The starting design was a 120-residue nanobody modelled against a bacterial transthyretin/hydroxyisourate hydrolase domain-containing protein.

Starting nanobody: EVQLVESGGGLVQPGGSLTLSCAASGSISKILDMAWYRQAPGKKRELVAEILDQGFATYMDSVKGRFTISRDNAKNSVYLQMNSLRAEDTAVYYCAAEGLNSPPDNILHWGQGTLVTVSS

Target sequence: MATISSHVLDAFHGCSASGIRVLCHRLSEDQKSEQVFEVKANEEGRIVEEIDFTSSGENTFELVFFSDEYFREKLGESYAGRQIVPEVVIRLVLPDPEIRYHVPVIIGPHSNTFWWSE

The predicted pose of the binder on its target:
């Protein structure tokens, strides 16, 4: 089994993005998606989830970070302005089904950055 | 096996400065995050500062502007520059690190701690 992990940081507040919702889909060759997990990051903004590849070896995944939802919950009435990015979506093609892939994300209301390690 | 060794603790007067250092050694595939935690007597261990492998750092509110975390990835080392120290900063400071090969149920490696005492 492979492991997907992340560490989500809130650049606007300078802290971990505690409780942000993260969803993972596996994409098939016929462009259908299957939900693999949906979790909330812990108080440190971390997720660690084991994932299975299909018997056919489909290895395309999308991580979905619900950043707009997070900022609306944290800022409430202070969260003003129009948002055109309701979530940050990262498409991954994972070549090895037996290792850990670490994908940290820094989010802001108007920007984001991610990188990966394997 | 990953081992973390802290140094730089000691006795200092209020308003003084200290630099904590921590070096990671052993069988390390890659170190992701490095952090400093502290635990004062009778209190829970708390995250003081954290720095990601690409250099993004976060701080607890009470130390912002006074403490600076930095790291040297070539030496697998993390540092905490502590300025304008206060009595409430007295604690055992622990280095922590996450390795890429850390098991999912035990992500952080911990040092043994170094005591910082801020007293007149």
């Amino acid at each position: 089994m492979a492991t997907i992990s992340s560490h989500v940081l809130d650049a606007f507040h300078g802290c971990s993005a505690s409780g942000i919702r993260v969803l993972c889909h596996r994409l098939s060759e016929d462009q259908k998606s299957e939900q693999v997990f949906e979790v909330k990051a812990n108080e440190e903004g971390r997720i660690v989830e084991e994932i299975d590849f299909t018997s056919s070896g489909e290895n395309t995944f999308e991580l979905v970070f619900f950043s707009d939802e997070y900022f609306r919950e944290k800022l409430g009435e202070s969260y003003a302005g129009r948002q055109i990015v309701p979530e940050v979506v990262i498409r991954l093609v994972l070549p090895d089904p037996e290792i850990r892939y670490h994908v940290p994300v820094i989010i802001g209301p108007h920007s984001n950055t991610f990188w990966w390690s394997e | 096996e990953v081992q973390l060794v802290e140094s730089g603790g000691g006795l200092v007067q209020p308003g003084g400065s200290l630099t904590l250092s921590c070096a990671a050694s052993g069988s390390i595939s890659k170190i992701l995050d490095m952090a400093w935690y502290r635990q004062a007597p009778g209190k829970k261990r708390e995250l003081v500062a954290e720095i990601l492998d690409q250099g993004f750092a976060t701080y607890m509110d009470s130390v912002k502007g006074r403490f600076t975390i930095s790291r040297d990835n070539a030496k697998n080392s993390v540092y905490l520059q502590m300025n304008s120290l206060r009595a409430e900063d007295t604690a055992v400071y622990y280095c922590a690190a996450e390795g890429l090969n850390s098991p999912p149920d035990n992500i952080l490696h911990w040092g043994q701690g170094t005591l910082v005492t801020v007293s007149s």

All structures here were predicted, and the binding verdicts were computed from them rather than measured. Numbering runs sequentially along each chain, without an antibody scheme.

The nanobody lay across several target strands and their neighbouring loops. Its CDR2 covered a largely hydrophobic patch formed by target Leu9, Ala11, Ile106 and Trp115. The binder's acidic Asp33, Glu50 and Glu98 gathered around target Arg46, while CDR3 ran alongside target Arg100. This design was the first baseline, and each variant was built on and compared with the best design so far.

The first variant carried p.Gln54Asn, shortening a CDR2 side chain that rested against target Trp115. The computed verdict was that the substitution was inconsequential, and it was not kept. Asn54 still reached Trp115, so either amide seemed adequate, although binder Lys30 lost its packing against target Ser117.

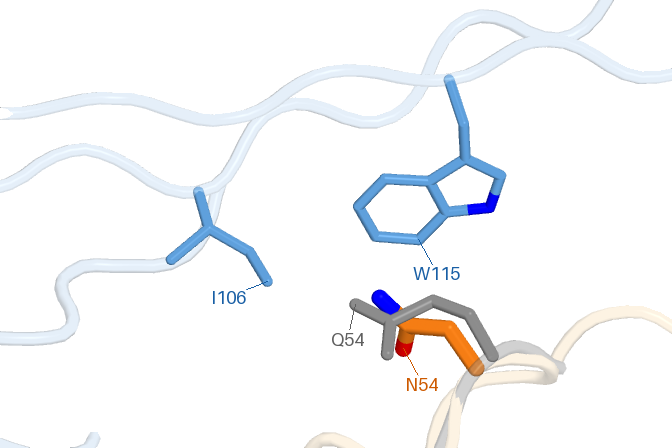
The p.Gln54Asn site beside target Ile106 and Trp115, with the old side chain gray, the new one orange and target residues blue. The close-ups each come from a single predicted structure, whose polar contacts are dashed; the description keeps to bonds found in a majority of the models.

In p.Asp33Trp/p.Asp53Leu, two aspartates became hydrophobic. Asp33 in CDR1 had hydrogen-bonded to target His7 and formed a salt bridge with Arg46, while Asp53 in CDR2 had hydrogen-bonded to target Trp115. The binder ended up with worse predicted binding, so the baseline stood. No reliable pose emerged. Crowding by tryptophan or the loss of polar bonds could have been responsible.

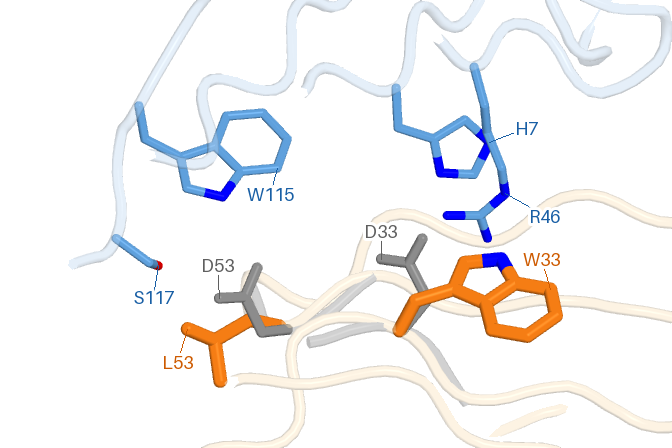
The p.Asp33Trp/p.Asp53Leu variant laid onto the baseline pose, with target His7, Arg46 and Trp115.

Next, p.Asp53Ser/p.Ser102Asp changed that same partner of Trp115, along with a CDR3 serine that only grazed target Arg100. According to the model, the pair likely diminished binding, and it was dropped. An acid near an arginine can look attractive, but the complex was too uncertain to show whether a salt bridge formed.

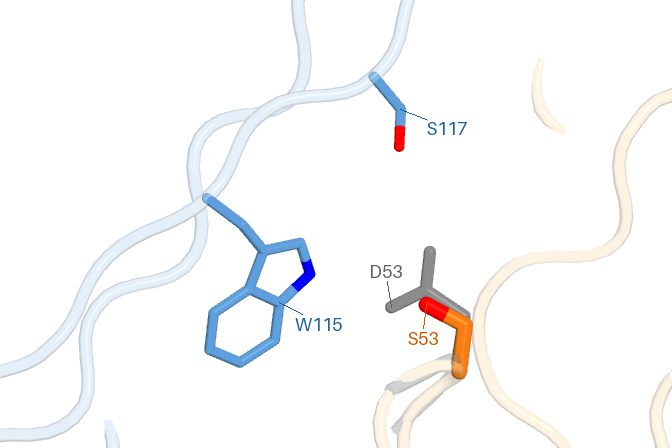
The p.Asp53Ser site with target Trp115 and Ser117.

The p.Lys30Met/p.Leu52Trp variant replaced a CDR1 lysine that hydrogen-bonded to and lay against target Ser117, and a CDR2 leucine seated on target Leu9 and Trp115. Carrying both, the binder was predicted to be impaired, and the baseline stayed. Its placement was unresolved. Methionine lacks lysine's hydrogen-bond donor, and tryptophan may have overfilled the leucine's space.

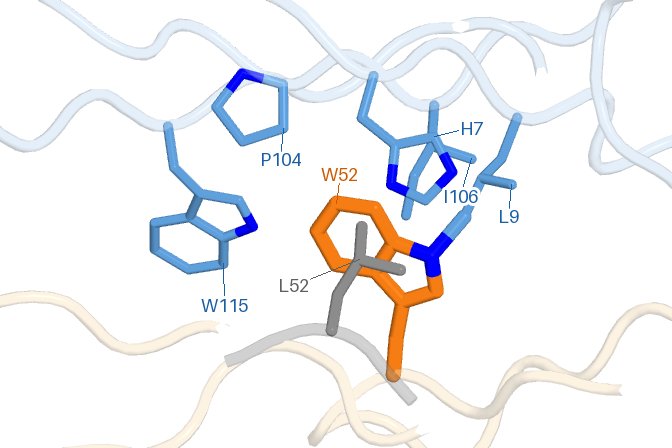
The p.Leu52Trp site among target His7, Leu9, Ile106 and Trp115.

With p.Leu32Phe/p.Asp53Thr, the changes fell on a CDR1 leucine touching target His102 and again on the aspartate bonded to Trp115. Binding was expected to be weaker than the baseline's, and neither was retained. Without a dependable structure, the effects of the larger ring and the lost carboxylate remained unclear.

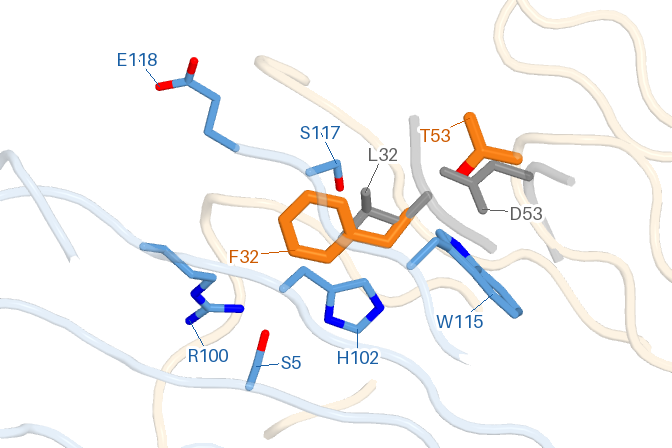
The p.Leu32Phe/p.Asp53Thr sites with target Arg100, His102, Trp115 and Ser117.

The p.Asp33Gly/p.Thr58Asp variant removed the side chain facing target His7 and Arg46 and altered a CDR2 threonine nestled against target Leu9, Gly14 and Cys15. Checked in silico, it looked like a downgrade and was set aside. No convincing arrangement was found. Glycine may have left a gap, and placing a charge against leucine probably carried a desolvation cost.

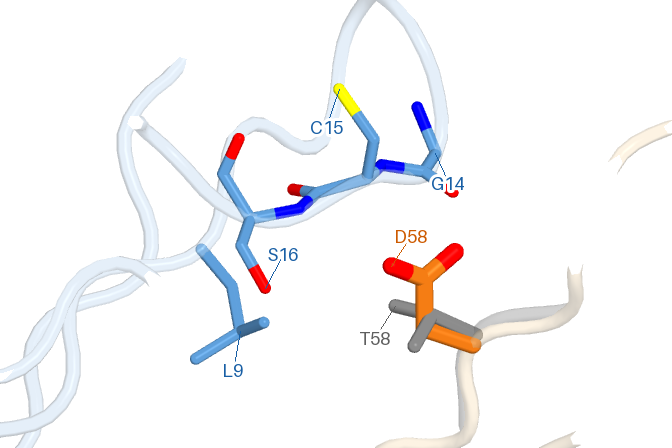
The p.Thr58Asp substitution laid onto the baseline pose, near target Leu9, Gly14 and Cys15.

In CDR3, p.Glu98Asp/p.Leu100Ile shortened the acid that paired with target Arg46 and Arg100 and reshaped a leucine lying against target Arg100, Ser117 and Glu118. The computed verdict was strongly beneficial, and this became the baseline. Asp98 kept the salt bridges, and Ile100 kept the packing but lost leucine's backbone hydrogen bond to target Arg100. Elsewhere, binder Tyr37 settled against target Glu44, and binder Leu52 against target His7. The nanobody may have seated more snugly, though neither substitution was tested alone.

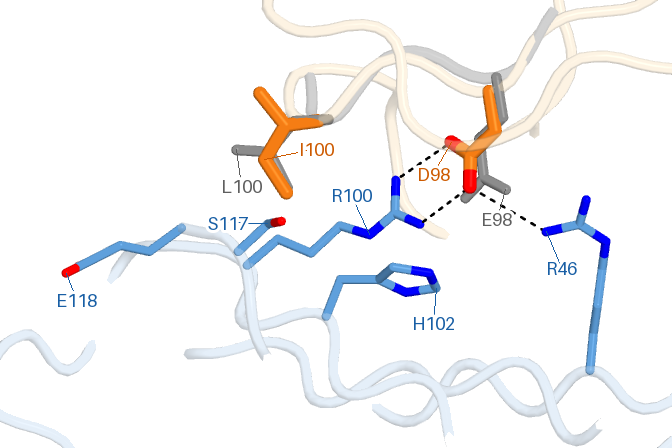
The p.Glu98Asp/p.Leu100Ile sites with target Arg46, Arg100, Ser117 and Glu118.

The single substitution p.Asp53Glu lengthened the acid bonded to target Trp115. In the prediction, the nanobody ended up binding about as well as before, so Asp53 stayed. Glu53 hydrogen-bonded to target Ser117 instead, apparently an even trade.

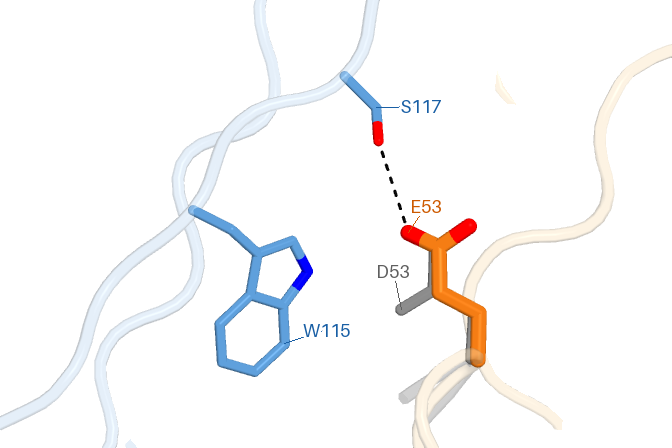
The p.Asp53Glu site with target Trp115 and Ser117.

Then p.Gln54Asn/p.Gly99Ala shortened the amide on target Trp115 and added a methyl to a CDR3 glycine whose backbone bonded to target Arg100. The model indicated that this likely enhanced binding, and both substitutions entered the baseline. The same contacts persisted, so they did not explain the gain. Alanine may have steadied the loop, given that Asn54 alone had been neutral, but that test used an earlier baseline.

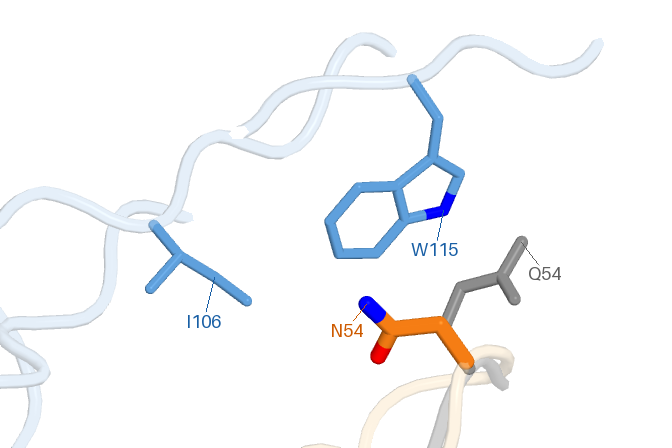
The p.Gln54Asn site in this variant, beside target Ile106 and Trp115.

The p.Lys30Tyr variant put an aromatic ring where lysine leaned on target Ser117. With it, the binder was severely impaired in modelled binding, and lysine was retained. The pose became uncertain. Perhaps this spot near the end of the target chain suited a flexible, positively charged side chain.

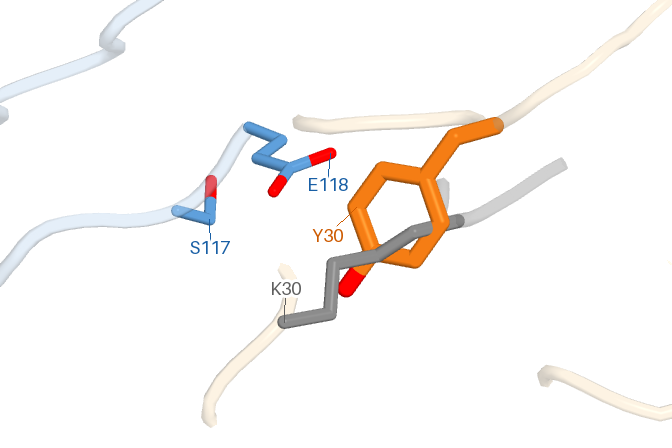
The p.Lys30Tyr site with target Ser117 and Glu118.

In p.Thr58Asn/p.Ala99Lys, the threonine on target Leu9, Gly14 and Cys15 changed together with the alanine whose backbone held target Arg100. Expected binding was far weaker than the baseline's, and the pair was discarded. The model gave no trustworthy placement. Lysine could have been repelled by the arginine, and asparagine lacked threonine's methyl for packing.

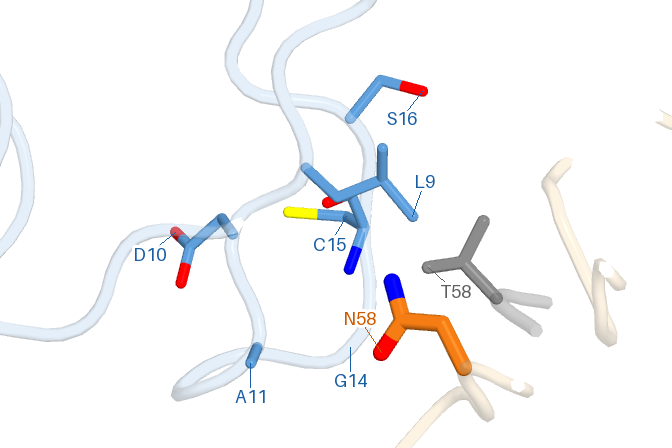
The p.Thr58Asn site near target Leu9, Gly14 and Cys15.

The p.Asp33Thr substitution neutralized the CDR1 residue that bonded to target His7 and paired with Arg46. In silico it looked like an upgrade, and it became the baseline. Thr33 gave up the salt bridge but kept a hydrogen bond to His7 and now packed against it too. With binder Asp98 already serving Arg46, a small side chain offering both hydroxyl and methyl was plausibly worth more than another charge.

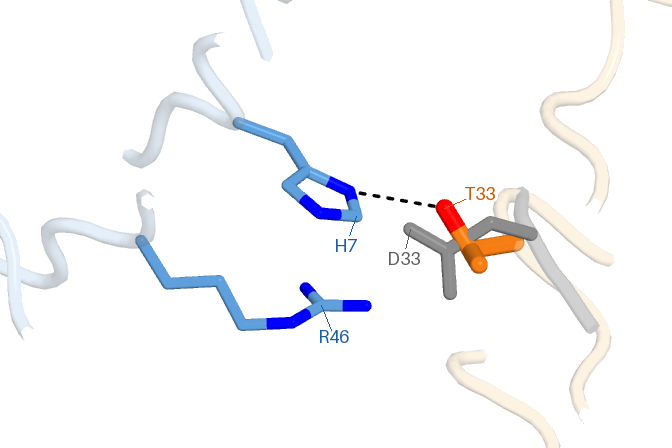
The p.Asp33Thr site with target His7 and Arg46.

The p.Thr33Ile/p.Leu108Phe variant replaced that partner of His7 and enlarged a CDR3 leucine that scarcely reached target Arg46. The predicted verdict was strongly detrimental, leaving the baseline unchanged. No pose could be trusted. Isoleucine had no hydroxyl to offer His7, although the phenylalanine might also have contributed.

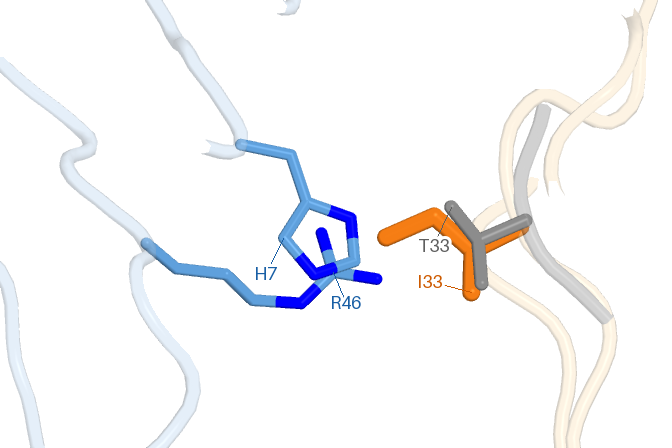
The p.Thr33Ile substitution laid onto the baseline pose, with target His7 and Arg46.

In CDR2, p.Leu52Arg/p.Asp53Pro changed the leucine on target Leu9 and Trp115 and the aspartate that bonded to and rested on Trp115. The nanobody ended up binding far worse in the model, and neither was kept. Its position was poorly defined. Arginine probably brought charge into a hydrophobic patch, while proline may have distorted the loop.

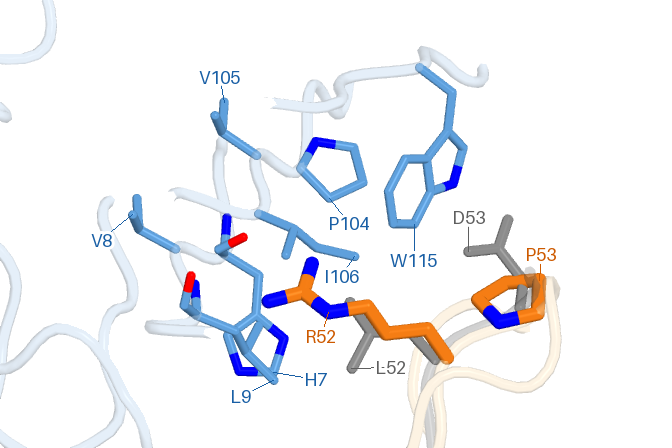
The p.Leu52Arg/p.Asp53Pro variant laid onto the baseline pose, with target Leu9, Ile106 and Trp115.

With p.Lys30Ser/p.Thr33Asp, the lysine bonded to target Ser117 was shortened and the threonine on target His7 reverted to aspartate. The model suggested greatly diminished binding, so the baseline held. Ser30 made no lasting target contact, Asp33 traded packing on His7 for the Arg46 salt bridge, and binder Pro104 lost contact with target Glu50. This agreed with the earlier preference for threonine, possibly compounded by the loss of lysine's reach.

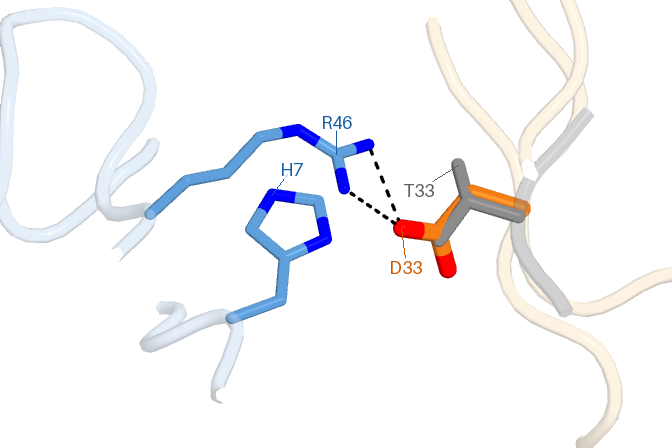
The p.Thr33Asp site with target His7 and Arg46.

The p.Asp53Ser/p.Thr58Arg variant altered the aspartate on target Trp115 and the threonine on target Leu9, Gly14 and Cys15. Carrying these, the binder was predicted to be greatly impaired, and they were not adopted. Ser53 kept the hydrogen bond but not the packing, and Arg58 touched only Cys15. Binder Lys30 also lost its bond to Ser117, and binder Thr33 and Tyr37 their packing on target His7 and Glu44, suggesting a shift across the interface.

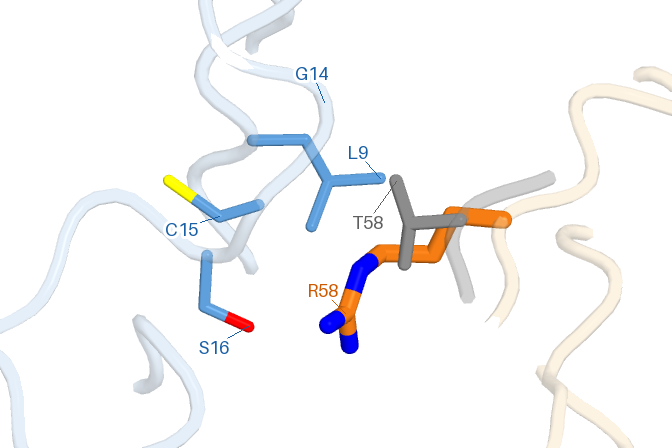
The p.Thr58Arg site near target Leu9, Gly14 and Cys15.

The best design overall carried p.Asp33Thr/p.Gln54Asn/p.Glu98Asp/p.Gly99Ala/p.Leu100Ile. Its interface was confidently modelled, and its predicted binding was far better than the starting design's.

Final nanobody: EVQLVESGGGLVQPGGSLTLSCAASGSISKILTMAWYRQAPGKKRELVAEILDNGFATYMDSVKGRFTISRDNAKNSVYLQMNSLRAEDTAVYYCAADAINSPPDNILHWGQGTLVTVSS

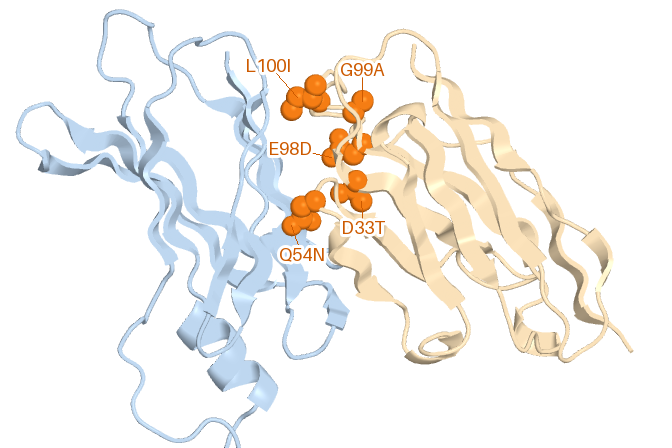
The whole final complex, with the target pale blue, the binder pale orange and side chains that differ from the start as orange spheres.

For this target, the predictions favored compact, closely fitting side chains. On the polar side, that meant binder Thr33 against target His7, and a CDR3 combining Asp98, Ala99 and Ile100: an acid for target Arg46 and Arg100, then a small residue and a branched hydrophobe. Around target Leu9, the best design kept the uncharged packing of binder Leu52, Phe56 and Thr58, although Phe56 was never varied. Near target Trp115 and Ser117, the predictions favored lysine at binder position 30 and accepted either acid at 53 and either amide at 54.

They disfavored variants that put charge at binder positions 52 or 58, added bulk at 33, 52 or 99, replaced Lys30 or removed the acid at 53. Most of those warnings came from paired substitutions, so they applied more firmly to the combinations than to any one residue.